User: The target is carbon monoxide dehydrogenase from Chloroflexota.

Target sequence: MPAPCVRFTGRSFGCAGESIVRVEGSYDFDVPRQDVWDALRSPEFLSSCIPGAHEVRTNGHDSYDLTVSVQVAGFTGNASANIAVADEVELESYRLTIEGRGAGVGVKGEGALEFTEIDGERTRVDVDGDAKVSGFAARLSQPLLRGAAKMMMNDFFGRLKSKLENT

Starting minibinder: SREERREEALKISKDLVEKEFGEKAEAEIVVDDPDLIVVMVTVKHEGKKYIFFFPFEYDEDGNQVPYILFLYMPNN

Backbone model:
Amino acid sequence: MPAPCVRFTGRSFGCAGESIVRVEGSYDFDVPRQDVWDALRSPEFLSSCIPGAHEVRTNGHDSYDLTVSVQVAGFTGNASANIAVADEVELESYRLTIEGRGAGVGVKGEGALEFTEIDGERTRVDVDGDAKVSGFAARLSQPLLRGAAKMMMNDFFGRLKSKLENT
Amino acid sequence: SREERREEALKISKDLVEKEFGEKAEAEIVVDDPDLIVVMVTVKHEGKKYIFFFPFEYDEDGNQVPYILFLYMPNN
């Protein structure tokens, strides 16, 4: 297997430069609200919805530390993140903060999730927030950043939906 | 020159992805600054779409400070 041909002496992204990305989405699930709520609070479920995630741990403050390692052919992507929950109103809403670093990118995000019963057997989750990105990602265009963020959210909630509805 | 940097960045990024996947890839410059070029490379392999980002940093003398970083986003 060929290793990457380029050797590098990497520098951390120590330069100024941050970009703010608006993130929002609405996702419907054909399961009761309790099930979606419980899944999003389960470290095992969370790790199963994030490609390459492992070592999902709680640290005692409604927060989770996770490590992400993705290998595709000869390329490896590594990242770590902390996810914290606050302002919880059971089965209705909470705030989320994310701090992550990896692959020359830093992310600080915060947002709100709102859970709505469509009926007794269906649930809507609305996500609304912002992310500050740093590193080379801060230089990407706003449309590209928004597209990447949306893809990541859609992928996560798509996996969550699939796992919940196929149980 | 700036044009030579662009051509090199595109070629290096595309060739790396094509070599590793054995598939044709498409490369596009998405950042083009005096100190930084970022190439986005897209490849389809086994029904999935992969997107990589390759940053190329340059110092004041025009020397490359090479390293490979990527962020991939599978689409199904």

Expert: Every structure and binding outcome here is a computed prediction, and none has been measured.

User: The first mutation is P74H, in the binder's fourth strand, where the proline grazes target D155. What happens?

Expert: The mutant is predicted to bind more tightly and becomes the working design. H74 brushes target M151 and R159, while binder Y67 and L69 lose contacts with target G10 and A103. Replacing proline may let the strand settle better, though such light contacts explain little.

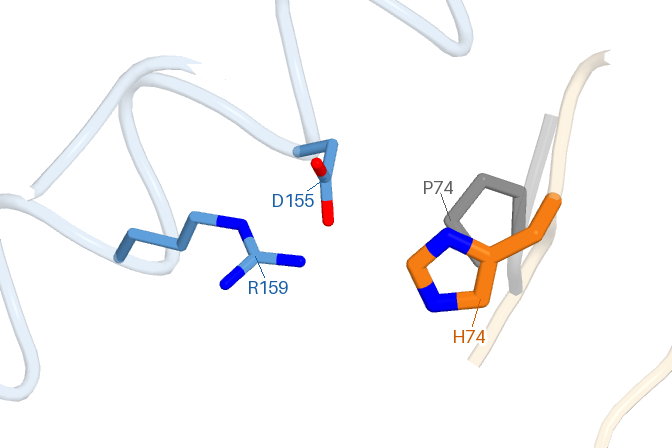
P74H near target D155 and R159, with the old side chain gray, the new one orange and target residues blue. Here and below, any dashes link polar atoms that lie close in one sampled model; only those that persist from model to model count as bonds in the text.

User: Binder loop residue D35 forms a salt bridge with target R139. How does D35E fare?

Expert: It underperforms in silico, so D35 stays. Glutamate keeps the bridge, but its longer, more flexible side chain may cost more to hold in place.

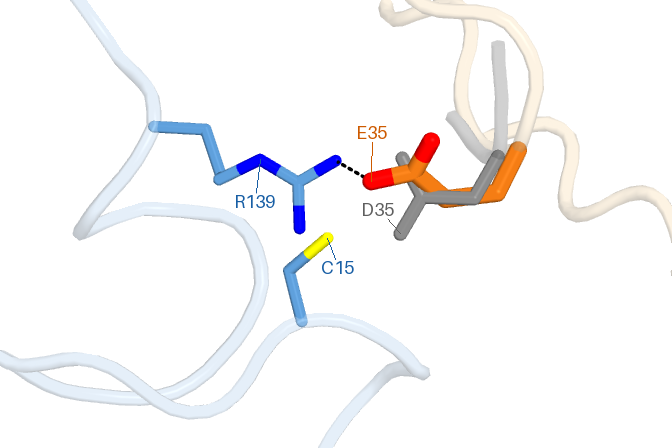
D35E with target C15 and R139.

User: What about L16F? This leucine in the binder's first helix rests against target V6.

Expert: Predicted binding is weaker, and leucine is retained. F16 lies against target F75 instead, so a bulky ring may fit this spot less well.

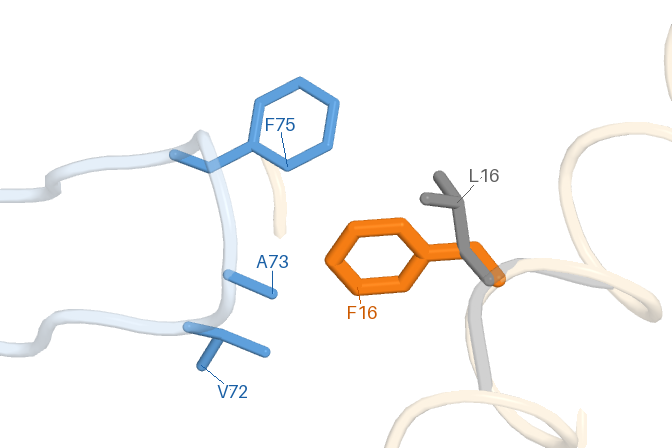
L16F with target V72, A73 and F75, the old binder overlaid on the new pose.

User: K19W comes with L71V. Binder K19, in the first helix, has no lasting target contact; L71, in the fourth strand, leans on target F136.

Expert: The pair underperforms in silico and is dropped. W19 makes no stable contact either, and V71 only skims target A103 and F136. Binder L69, F70 and H74 gain contacts with target A103, T76 and R159. Valine may be too short, but neither mutation is tested alone.

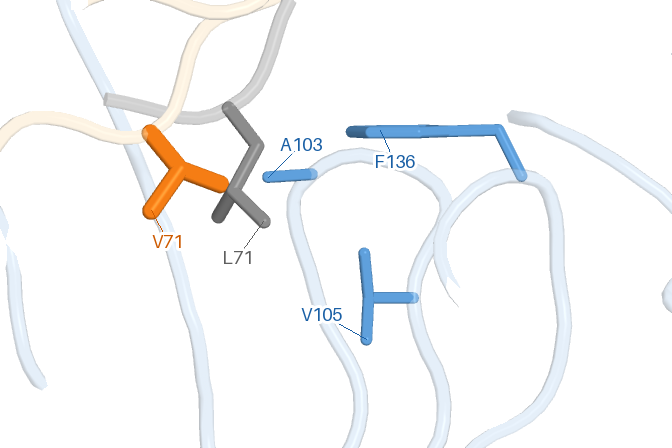
L71V with target A103, V105 and F136.

User: Binder F70, also in the fourth strand, sits against target V6, F8 and F75. What does F70R do?

Expert: This mutant is predicted to bind far more weakly, so F70 remains. No reliable binding pose emerges. Arginine probably puts a charge where the nonpolar surface favors a hydrophobic side chain.

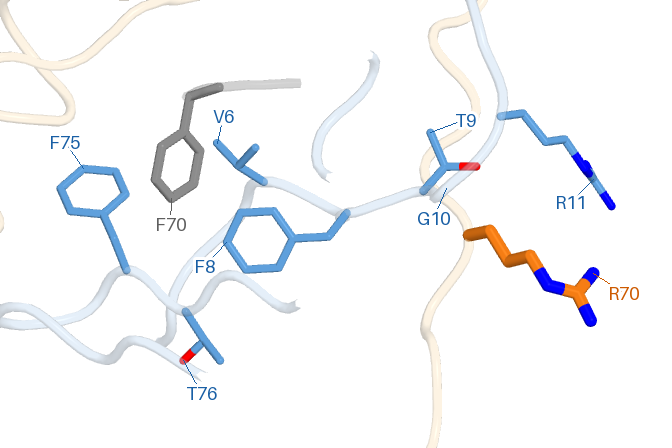
F70R overlaid on the earlier pose, with target V6, F8, T9, G10, R11, F75 and T76.

User: And E20M? This first-helix glutamate touches target G74 and F75 and hydrogen-bonds to the G74 backbone.

Expert: It underperforms the working design in silico and is set aside. M20 contacts target A73, G74 and F75, binder L16 reaches F75, and binder E57 pairs with target R11. These gains apparently fail to offset the lost hydrogen bond.

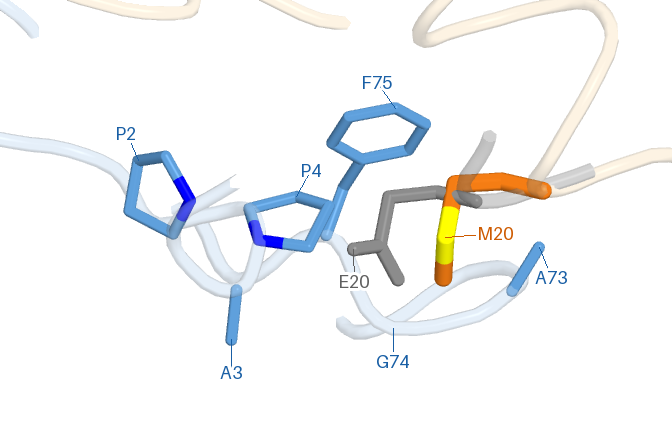
E20M with target P2, A3, P4, A73, G74 and F75.

User: F54L and P55A both alter the binder's third strand. F54 meets target F75, and P55 meets target F13 and F136.

Expert: Together they are predicted to bind more weakly, and neither is kept. The pose shifts: L54 has no persistent contact, and A55 retains only F136. Binder L16 and L71 pick up target F75 and V72. Smaller side chains likely cover the aromatic surface less well, though their separate effects are unknown.

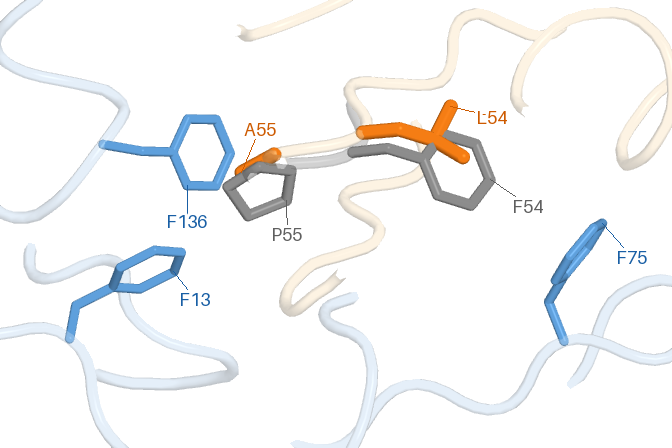
F54L and P55A with target F13, F75 and F136.

User: What about K49E with M73E? Binder K49, in the third strand, has no regular target contact, while M73, in the fourth, touches target A148 and M151.

Expert: The mutant outperforms in silico and takes over as the working design. E49 still has no regular contact, and E73 now rests on target P51. Binder Y72 and H74 both gain hydrogen bonds to target D155, and binder L16 meets target F75. The new bonds could explain the gain, which cannot be assigned to either mutation.

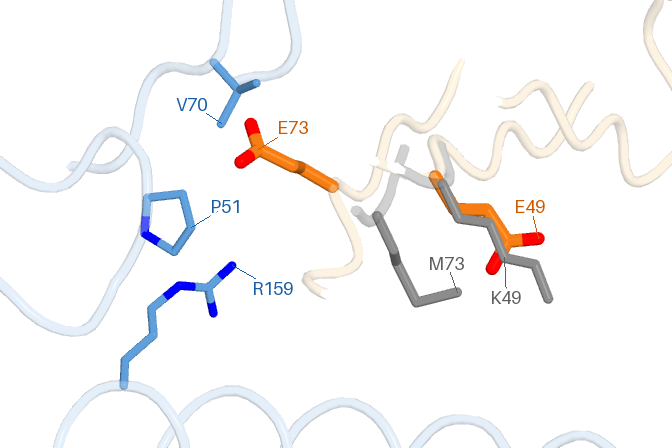
K49E and M73E with target P51, V70 and R159, the old binder overlaid on the new pose.

User: E20N, E57Y and L69I come together. Binder E20 and fourth-strand L69 currently contact target F75, and third-strand E57 contacts target F13.

Expert: Tighter binding is predicted, so all three enter the working design. N20 touches target A73 and F75 and hydrogen-bonds to the A73 backbone. Y57 grazes target F136, and I69 stays on F75. Binder L36 gains F136, while binder L71 loses target V70. Asparagine's amide plausibly suits the exposed backbone, but its contribution is not isolated.

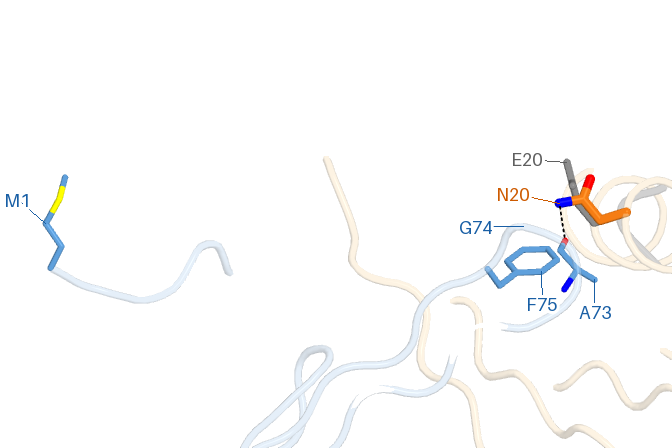
E20N with target M1, A73, G74 and F75.

User: How about V17Y with Y57I? Binder V17, in the first helix, lightly touches target F75, and Y57 lightly touches target F136.

Expert: The pair underperforms by a wide margin in silico and is discarded. The binder adopts a different pose, with Y17 making no stable contact and I57 against target F13. The larger residue at 17 might disturb helix packing, but the contacts do not settle the cause.

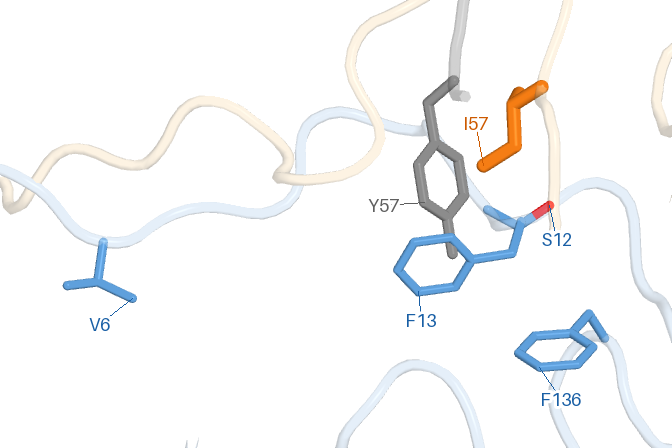
Y57I with target V6, S12, F13 and F136.

User: Binder F53, in the third strand, lies against target F136 and L140. What follows from F53E?

Expert: Predicted binding is much weaker, and F53 stays. The model finds no convincing pose, probably because burying a carboxylate against this hydrophobic patch is costly.

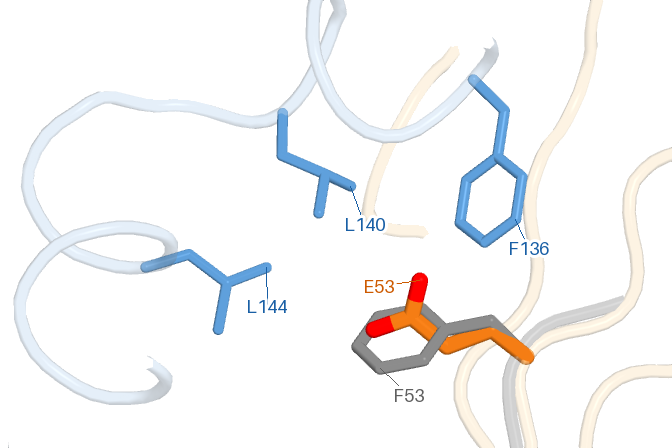
F53E overlaid on the earlier pose, with target F136, L140 and L144.

User: And N20P, replacing the asparagine that touches target A73 and F75 and bonds to the A73 backbone?

Expert: It is predicted to bind more weakly, so N20 is kept. Proline touches both residues but loses the hydrogen bond, and binder L16 leaves F75. As with methionine, a nonpolar side chain seems a poor substitute here, and proline may also strain the helix.

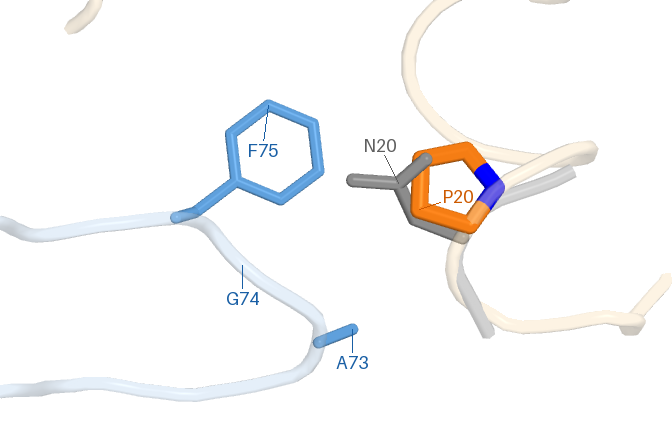
N20P with target A73, G74 and F75.

User: L16Y is paired with L71G. Binder L16 rests on target F75, and L71 skims target V70, V72, F75, T76 and G77.

Expert: This mutant heavily underperforms in silico and is not carried forward. The pose shifts, Y16 moves onto target A73 and G74, and G71 has no lasting contact. Binder N20 loses its hydrogen bond, and binder F70 and E73 lose target V105 and P51. An aromatic at 16 and a smaller residue at 71 both appeared in earlier setbacks, so either could contribute.

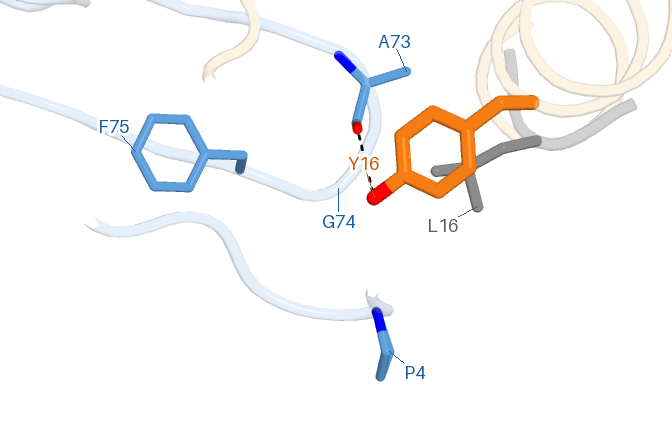
L16Y with target P4, A73, G74 and F75.

User: What about N20M with V31D? Binder N20 contacts target A73 and F75, bonding to the A73 backbone, and first-strand V31 contacts target R139 and L140.

Expert: Far weaker binding is predicted, and the working design stands. No dependable pose appears. Methionine cannot make asparagine's hydrogen bond, and aspartate may suit L140 poorly despite the nearby arginine, but the effects cannot be separated.

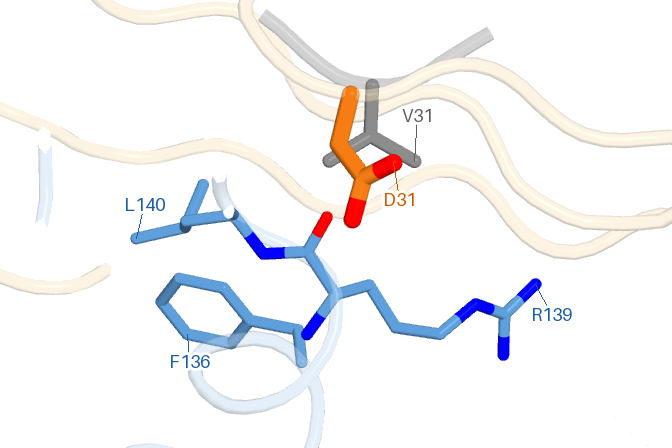
V31D overlaid on the earlier pose, with target F136, R139 and L140.

User: Binder P66, in the fourth strand, has no consistent target contact. How does P66G do?

Expert: It outperforms in silico and becomes the working design. G66 has no consistent contact either, so the interface offers no direct explanation; glycine may let the strand relax.

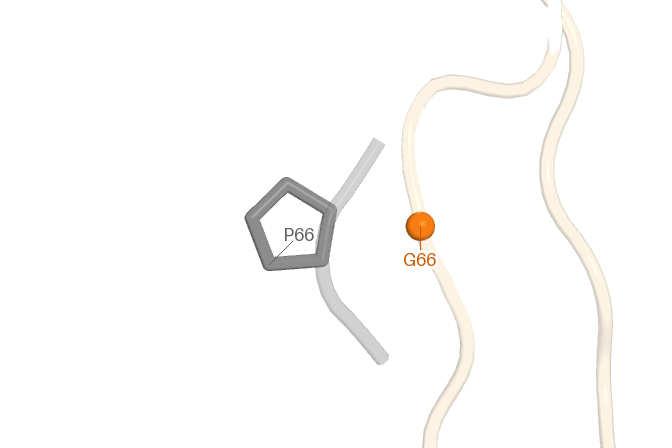
P66G, with no target residue close enough to be drawn.

User: Which design is best overall?

Expert: The one carrying E20N, K49E, E57Y, P66G, L69I, M73E and P74H. It is predicted to bind far more tightly than the start, with a confidently modelled interface.

Final sequence: SREERREEALKISKDLVEKNFGEKAEAEIVVDDPDLIVVMVTVKHEGKEYIFFFPFYYDEDGNQVGYIIFLYEHNN

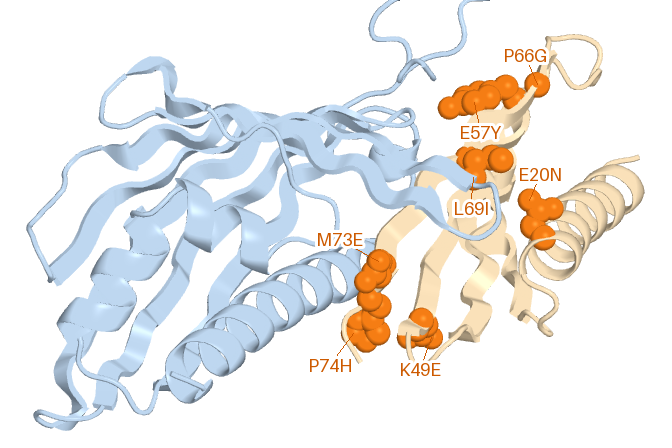
The final complex, with the target pale blue, the binder pale orange and side chains that differ from the start as orange spheres.

User: What does this target want from a binder?

Expert: The predictions favor hydrophobic cover for two patches. Around target F136 and L140, binder F53 and F70 matter most clearly, joined by V31, L36, V38 and P55. Around target V72 and F75 sit binder L16, F21, Y50, F52 and I69.

Polar contacts complete the interface: binder D33 and D35 pair with target R139, N20 bonds to the backbone of target A73, and Y72, H74 and N75 bond to target D155. The predictions also favor replacing the binder's prolines at 66 and 74.

They argue against charges at binder positions 53 and 70, nonpolar residues at 20, aromatics at 16 and a longer acid at 35. Shrinking 54, 55 or 71, or putting an acid at 31, also looks unfavorable, though that evidence comes only from combined mutations.